# Nanobody design against Yarrowia YALI0D11125p

The site on YALI0D11125p, a Yarrowia protein, poses a problem of mixed chemistry. Glycines leave stretches of bare backbone, while polar and charged side chains sit among a few hydrophobic ones. A binder has to cover this surface and replace the hydrogen bonds to water that it displaces. All structures and binding effects here come from prediction, not from laboratory measurement.

Target sequence (possibly one domain of the protein): MSFPTTPRINSGLLGDFYGKTVRIIGKVESQDGEIVNLDANGPVKVKSDGSDYVVGHFYEVVGKVEGSDQIVGLTATDFGENINPEQVKKLVGYCQKFPSVFGEA

Starting nanobody: QVQLVESGGGLVQAGGSLRLSCGASGTISRISAMGWYRQASGKQRELVASIYRNGGTEYADSVKGRFTISRDNAKNTVYLQMNSLKPEDTAVYYCKADERSDGGAYDYWGQGTQVTVSS

Predicted structure:
């Protein structure tokens, strides 16, 4: 293991990365205290480390997967409102394409 | 469309052991985690243990060191080995499966199995 990368995943892949650090691009749907609710092709909860999130903005959150629906946020980058959701889906899908290609159950 | 079938509950004396089983069938390729929750009479349901698709495990503090969750992938079954049981472990134990797919999230629950620990 010489060059680990932080994978960019969506809600559907959280269980494949429990205990690992990931990147998630999603739109903030709401914030309730320390919990930020993202839509990243499905629901993801981000436990904030003190970062403020703007509802309606897209963020890339780097965080550790702590549950089937939750990450602990380490950093976040605000991408604003001008993000094409279909481009986000393609970016995540592209990053994960090879696992799904060989992943016969 | 995941079906969960639980077994292994019963009556046991304090200090004893039980092993719960939960078999999963149906559209199981999208299950991202399986686990056990418990609900004592008059109490809220609480997490006991979970095992994730990548093999990671999670335990409630109250059961660490006493309970072990494991999985047999060939049988699509998860187990909860419960050792050193205490009266406060008395509860209905529910199997849960978390399904995550593109654009969706859905939870499945078993019917529950009673565990009673006598003092």
């Amino acid at each position: 293991m010489s060059f680990p990368t932080t994978p960019r995943i969506n809600s559907g892949l959280l269980g494949d990365f429990y205990g690992k650090t990931v990147r998630i691009i999603g739109k903030v749907e709401s914030q309730d205290g320390e919990i930020v609710n993202l839509d990243a092709n499905g629901p993801v909860k981000v436990k904030s480390d003190g970062s403020d999130y703007v509802v309606g903005h897209f963020y890339e959150v780097v965080g550790k997967v702590e549950g089937s629906d939750q990450i602990v946020g380490l950093t976040a980058t605000d991408f604003g409102e001008n993000i094409n959701p279909e481009q986000v889906k393609k970016l995540v899908g592209y990053c994960q394409k090879f696992p799904s290609v060989f992943g016969e159950a | 469309q995941v079906q969960l079938v639980e077994s292994g509950g019963g009556l046991v004396q304090a200090g004893g052991s039980l092993r719960l089983s939960c078999g999963a069938s149906g559209t199981i390729s999208r299950i991202s985690a399986m686990g056990w929750y418990r609900q004592a009479s008059g109490k809220q349901r609480e997490l006991v243990a979970s095992i994730y698709r990548n093999g990671g495990t999670e335990y409630a503090d109250s059961v660490k060191g006493r309970f072990t969750i494991s999985r047999d992938n060939a049988k699509n079954t998860v187990y909860l080995q419960m050792n050193s049981l205490k009266p406060e472990d008395t509860a209905v134990y529910y199997c849960k499966a978390d399904e995550r797919s593109d654009g969706g999230a859905y939870d499945y629950w078993g019917q529950g199995t009673q565990v009673t620990v006598s003092s």

Numbering is sequential along each chain, with no antibody scheme. At the start, the binder's CDR2 loop (Y52, R53, N54) meets target G15, D16, Y18, G67 and S68. Its CDR3 loop (D98, R100, G103, A105) meets target G12, N41, P43 and S68. Each round mutates the working design, the best so far, and is compared with it.

## Round 1: Y52N

The Y52N variant is predicted to bind less tightly than the working design. The binder's tyrosine packs against target Y18, G67 and S68, whereas asparagine yields no reliable pose. A short amide probably cannot cover the surface that the ring does.

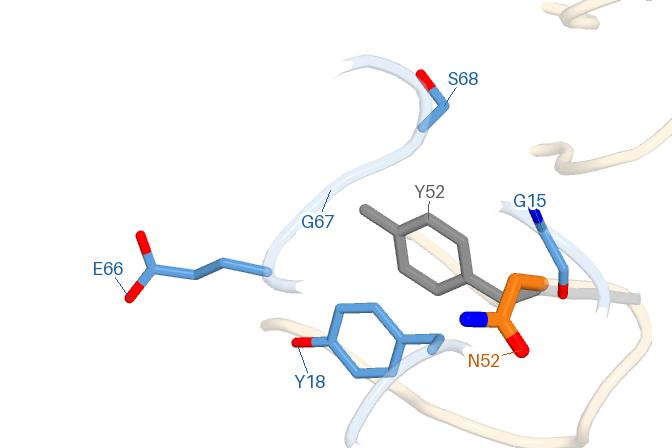
Y52N laid onto the earlier pose near target Y18, G67 and S68, with the old side chain gray, the new one orange and target residues blue. In every panel, a dashed line is a polar contact in that particular model; the text goes by what most predictions agree on, which may be fewer bonds.

## Round 2: E58K

Modeled next is E58K, which appears to impair binding. This CDR2 glutamate only grazes target Y18 and E66, and with lysine the complex becomes uncertain. Lysine might be expected to suit a nearby glutamate, so the contacts do not explain the loss.

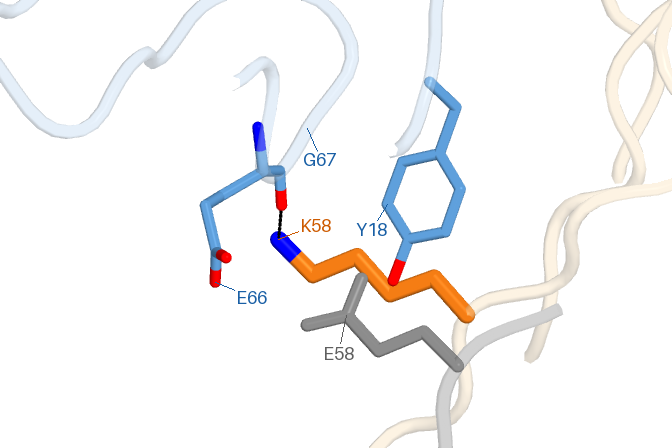
E58K near target Y18, E66 and G67.

## Round 3: Y52S

Carrying Y52S, the binder is expected to be weaker than the working design. No dependable pose replaces the tyrosine's packing on target Y18, G67 and S68. Serine keeps a hydroxyl, though on a much shorter side chain, which again suggests that the ring matters.

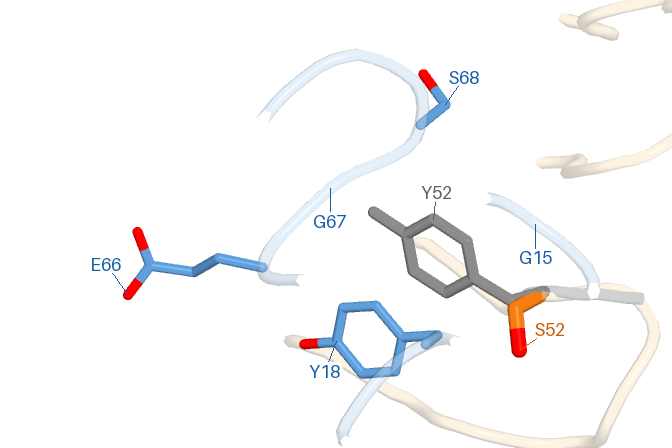
Y52S laid onto the earlier pose near target Y18, G67 and S68.

## Round 4: R100L

The R100L variant has lower predicted affinity. In CDR3, the arginine lies against target G12 and hydrogen-bonds to the backbone of target S68. Leucine offers hydrocarbon but no side-chain donor, which may be why the model cannot place this variant with confidence.

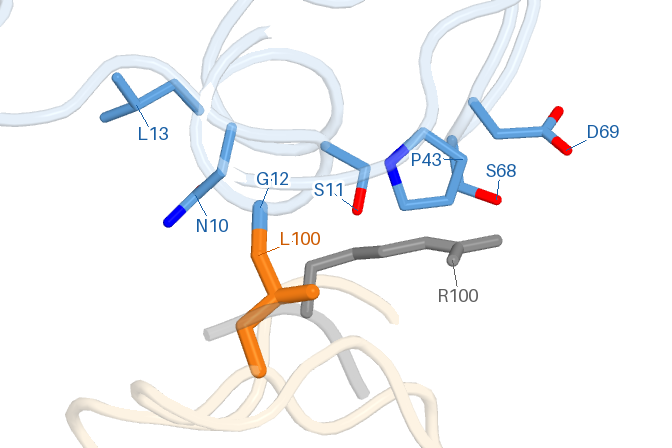
R100L near target G12, S68 and D69.

## Round 5: R53H

With R53H modeled, binding appears about unchanged, and arginine stays. Histidine keeps the backbone-to-backbone hydrogen bond with target G15 but loses the packing and salt bridge with target D16. The pose shifts, and binder R30 gains a hydrogen bond to the backbone of target G12, perhaps offsetting the loss.

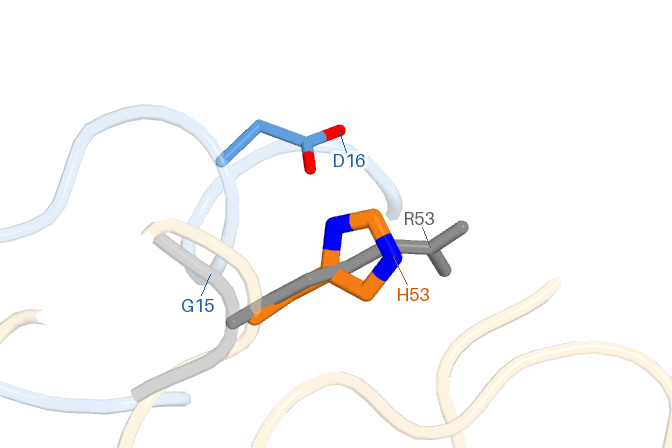
R53H near target G15 and D16.

## Round 6: S32F

Carrying S32F, the binder is predicted to be weaker. This CDR1 serine just brushes target G15, and phenylalanine leaves the pose unresolved. A large ring may be hard to fit so close to the target's backbone.

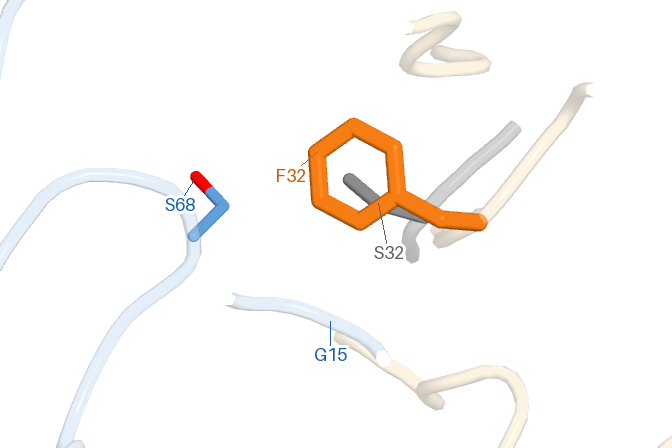
S32F near target G15 and S68.

## Round 7: M34V

The M34V variant is predicted to bind more tightly and becomes the working design. The methionine, at the end of CDR1, has no consistent target contact, but valine packs against F102 near the target's C terminus. Binder I31 gains a backbone-to-backbone hydrogen bond with target V101, and binder D102 a hydrogen bond to target N41.

Position 34 usually points into a nanobody's core. The smaller, branched valine may therefore act partly by reshaping the loops, and its contact with the target's tail deserves caution.

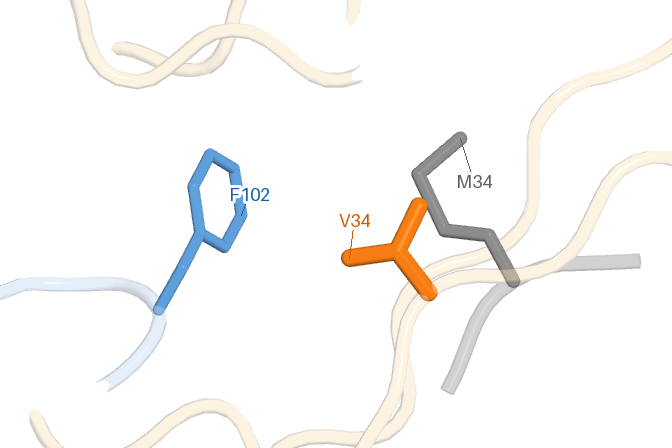
M34V beside target F102.

## Round 8: E58D

In the model, E58D appears to leave binding about the same, and it is not kept. Both acids make only glancing contact with target Y18. Shortening a side chain that does so little at the interface plausibly costs little.

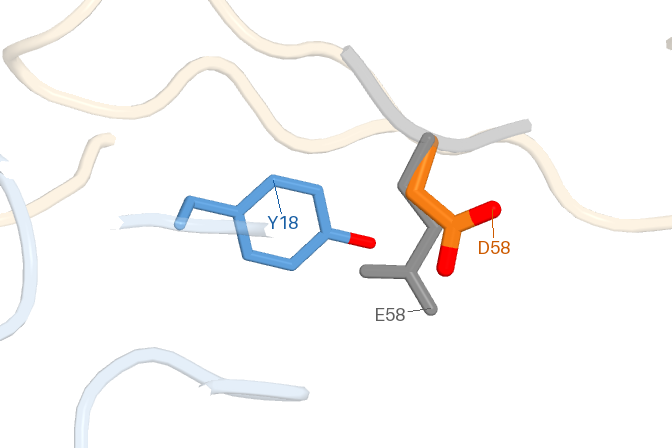
E58D near target Y18.

## Round 9: S32H

Carrying S32H, the binder is expected to be weaker than the working design. Where serine skims target G15, histidine packs on target L14 and G15 and hydrogen-bonds to the backbone of target G15 and S68. These added contacts do not account for the decline. Taken with S32F, the result suggests that a ring here carries a cost, perhaps crowding.

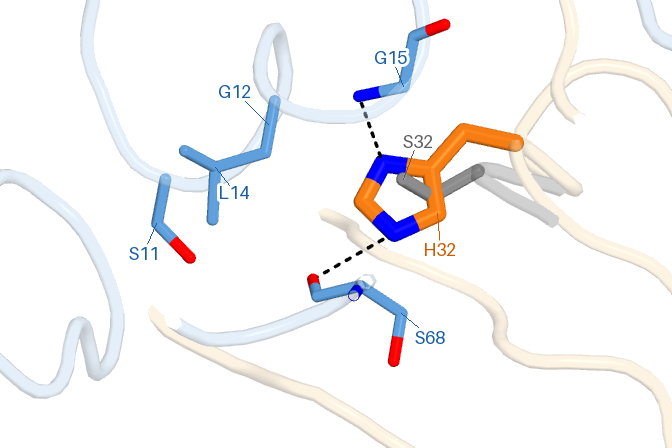
S32H near target L14, G15 and S68.

## Round 10: R53Q

The R53Q variant is predicted to bind far less tightly. In the working design, the arginine packs on target G15, shares a backbone hydrogen bond with it and forms a salt bridge with target D16. Neutral glutamine gives no trustworthy pose. Lost charge is a likely contributor, although histidine's earlier tolerance shows that the salt bridge is not needed in every predicted pose.

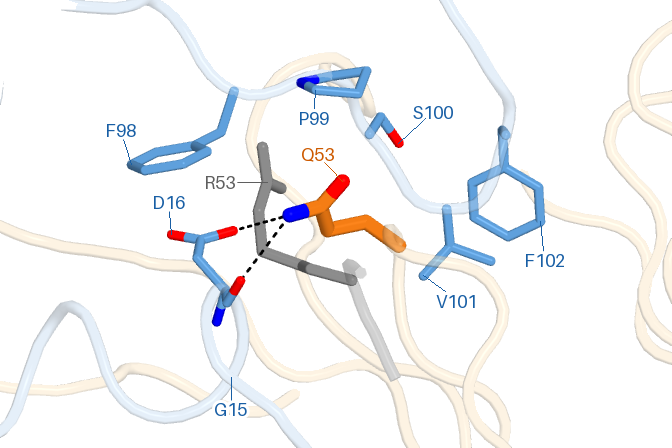
R53Q near target G15, D16 and V101.

## Round 11: R53H and E58V

Modeled together, R53H and E58V appear to impair binding severely. The pair removes the arginine that pairs with target D16 and the glutamate at the edge of target Y18, and no convincing complex emerges. R53H was neutral before M34V was adopted, so the cause could be the valine at 58, the changed background or their combination.

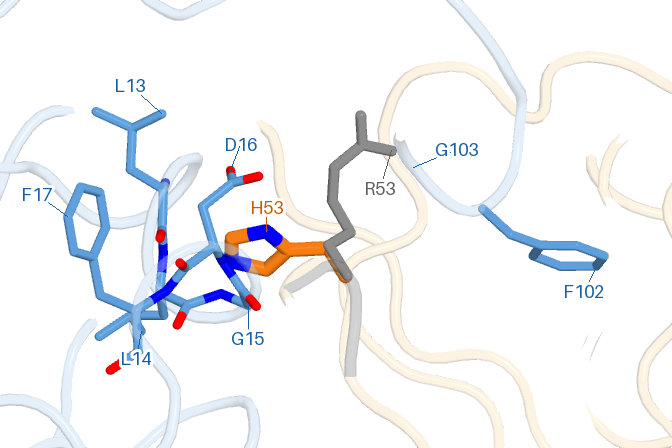
R53H laid onto the earlier pose near target G15, D16 and F17.

## Round 12: G56R

Carrying G56R, the binder is predicted to be much weaker. This CDR2 glycine lightly touches target Y18, and arginine leaves the binder without a settled placement. Glycine takes little room and permits backbone angles that other residues resist, and either property could matter in this turn.

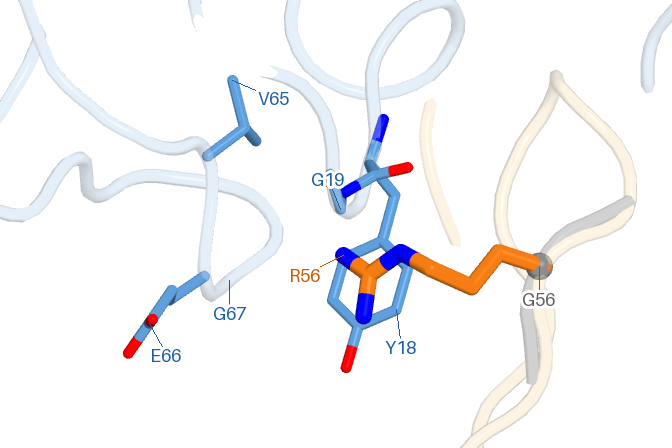
G56R laid onto the earlier pose near target Y18, E66 and G67.

## Round 13: N54L and A105P

The variant with N54L and A105P has far lower predicted affinity. Binder N54 shares a backbone hydrogen bond with target G15, packs on target D16 and hydrogen-bonds to the backbone of target D16 and Y18. Binder A105 rests on target P43. With both replaced, the pose is uncertain. Leucine lacks the amide's hydrogen bonding and proline constrains CDR3, but their effects cannot be separated.

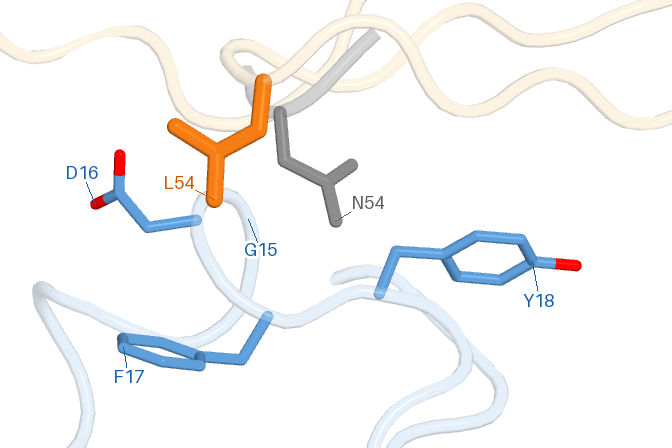
N54L laid onto the earlier pose near target G15, D16 and Y18.

## Round 14: G56D

When G56D is modeled, it appears to weaken binding greatly. The glycine's light contact with target Y18 again gives way to an unreliable pose. Since opposite charges both fare badly, space or backbone geometry is a likelier explanation than the sign of the charge.

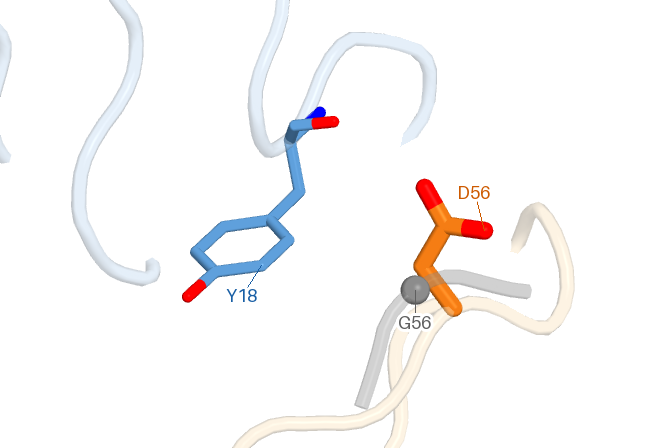
G56D near target Y18.

## Round 15: I28Y and S29V

Carrying I28Y and S29V, the binder is expected to be about as strong as the working design, and neither mutation is kept. Position 28 has no lasting target contact as isoleucine or tyrosine, and valine at 29 loses the serine's faint touch on target S100. This part of CDR1 seems peripheral, leaving the added bulk nothing to pack against.

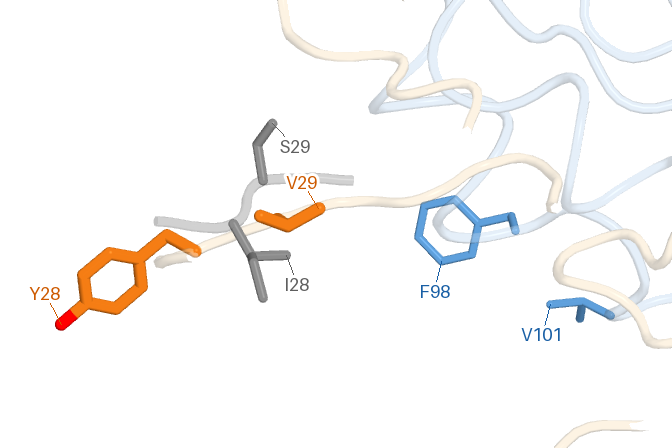
I28Y and S29V near target F98 and V101.

## Round 16: R53G

The R53G variant is predicted to bind far less tightly. Glycine could in principle keep the backbone bond to target G15, but it has no side chain to pack there or reach target D16, and the model finds no firm pose. Backbone bonding alone seems insufficient, and the loop may also become more flexible.

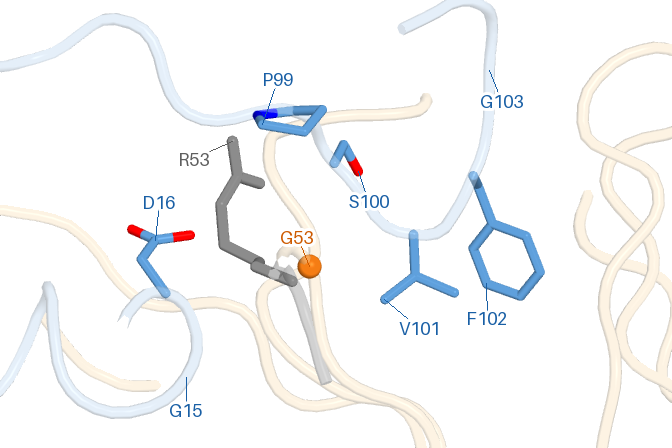
R53G near target G15, D16 and V101.

## Round 17: Y52M

Modeled in the working design, Y52M appears to impair binding severely. The tyrosine's packing on target Y18, G67 and S68 has no credible replacement. Methionine is sizable and hydrophobic but flexible, so together with asparagine and serine it points to a need for a flat, rigid ring.

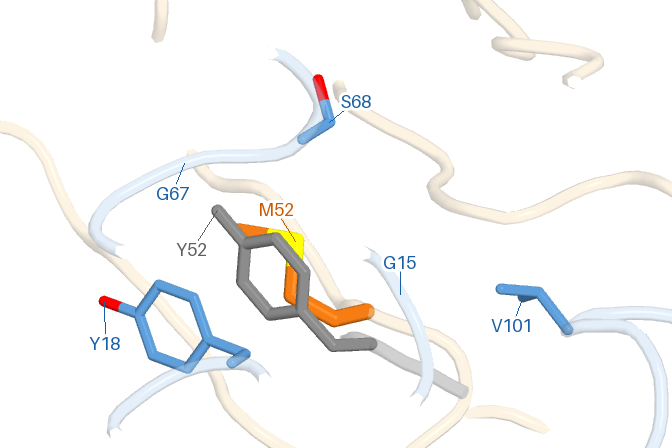
Y52M near target Y18, G67 and S68.

## Round 18: I31L and E58Y

Carrying I31L and E58Y, the binder is predicted to be stronger, and both mutations join the working design. The isoleucine packs on target V101 and F102 and shares a backbone hydrogen bond with V101, while leucine makes no persistent contact. Tyrosine at 58, like the glutamate, only grazes target Y18. The pose shifts, and binder A24, V34 and V78 all lose their packing on target F102.

The contacts do not explain the gain, and neither mutation can be credited alone. The round does suggest that gripping the target's tail is dispensable and that position 58 need not be acidic.

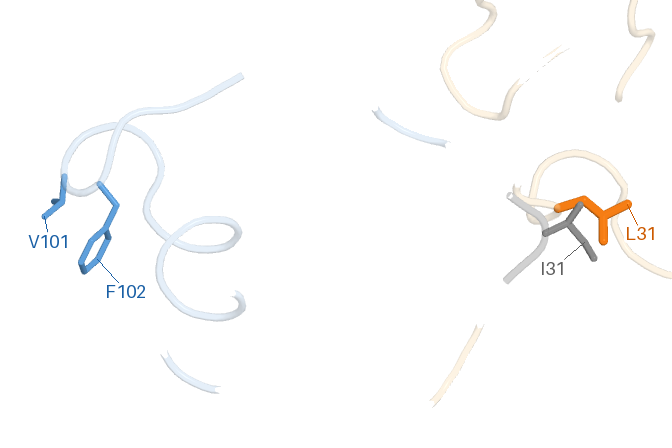
I31L near target V101 and F102.

## Round 19: S101T

The S101T variant is predicted to bind more tightly and is carried forward. The CDR3 serine has no regular target contact, and threonine only brushes target N41. The clearer changes are next door: binder R100 gains packing on target L14, and binder D102 regains its hydrogen bond to target N41. Threonine's branched side chain may steady the loop in a shape that presents both neighbors well.

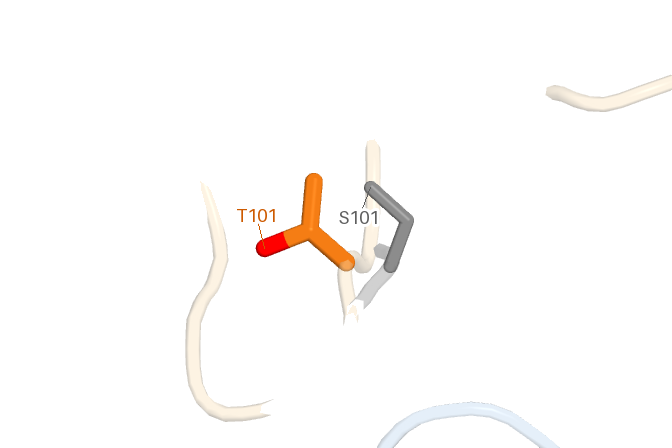
S101T, with no target residue close enough to be drawn.

## The resulting design

The best design overall carries I31L, M34V, E58Y and S101T. It is predicted to bind far better than the start, with moderate confidence in the modeled interface.

Final nanobody: QVQLVESGGGLVQAGGSLRLSCGASGTISRLSAVGWYRQASGKQRELVASIYRNGGTYYADSVKGRFTISRDNAKNTVYLQMNSLKPEDTAVYYCKADERTDGGAYDYWGQGTQVTVSS

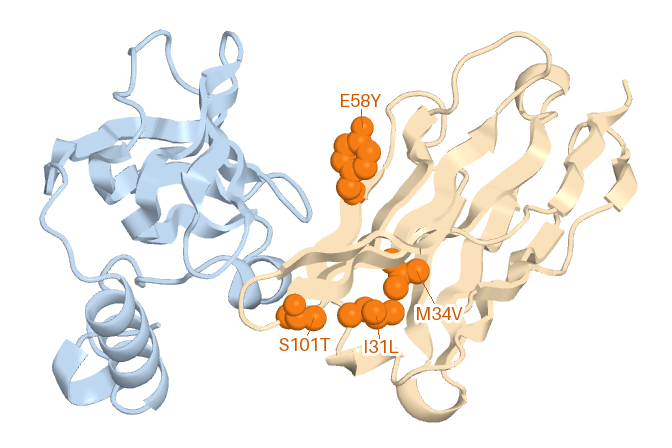
The final complex, with the target pale blue, the binder pale orange and side chains that differ from the start as orange spheres.

## What this target wants from a binder

The predictions favor a CDR2 that pairs an aromatic ring with backbone hydrogen bonding. Binder Y52 covers target Y18, G67 and S68. Binder R53 forms a salt bridge with target D16 and bonds to the backbone of target G12 and G15. Binder N54 bonds to the backbone of target G15, D16 and Y18, though its importance is never tested alone. In CDR1, a small serine at 32 reaches the backbone of target G15.

In CDR3, the predictions favor a long hydrogen-bond donor at 100. This arginine packs on target G12, L14 and D69 and bonds to target S11 and the backbone of target P43 and S68. Around it, binder D98 bonds to target S68, binder D102 engages target N41 and K89, binder G103 pairs its backbone with target N41, and binder A105 rests on target P43.

The models disfavor nonaromatic replacements at binder position 52, glutamine or glycine at 53, rings at 32, charged replacements for G56, lysine at 58 and leucine at 100. They favor keeping the main contacts and adjusting the residues around them, as with valine at 34, threonine at 101, and leucine at 31 together with tyrosine at 58.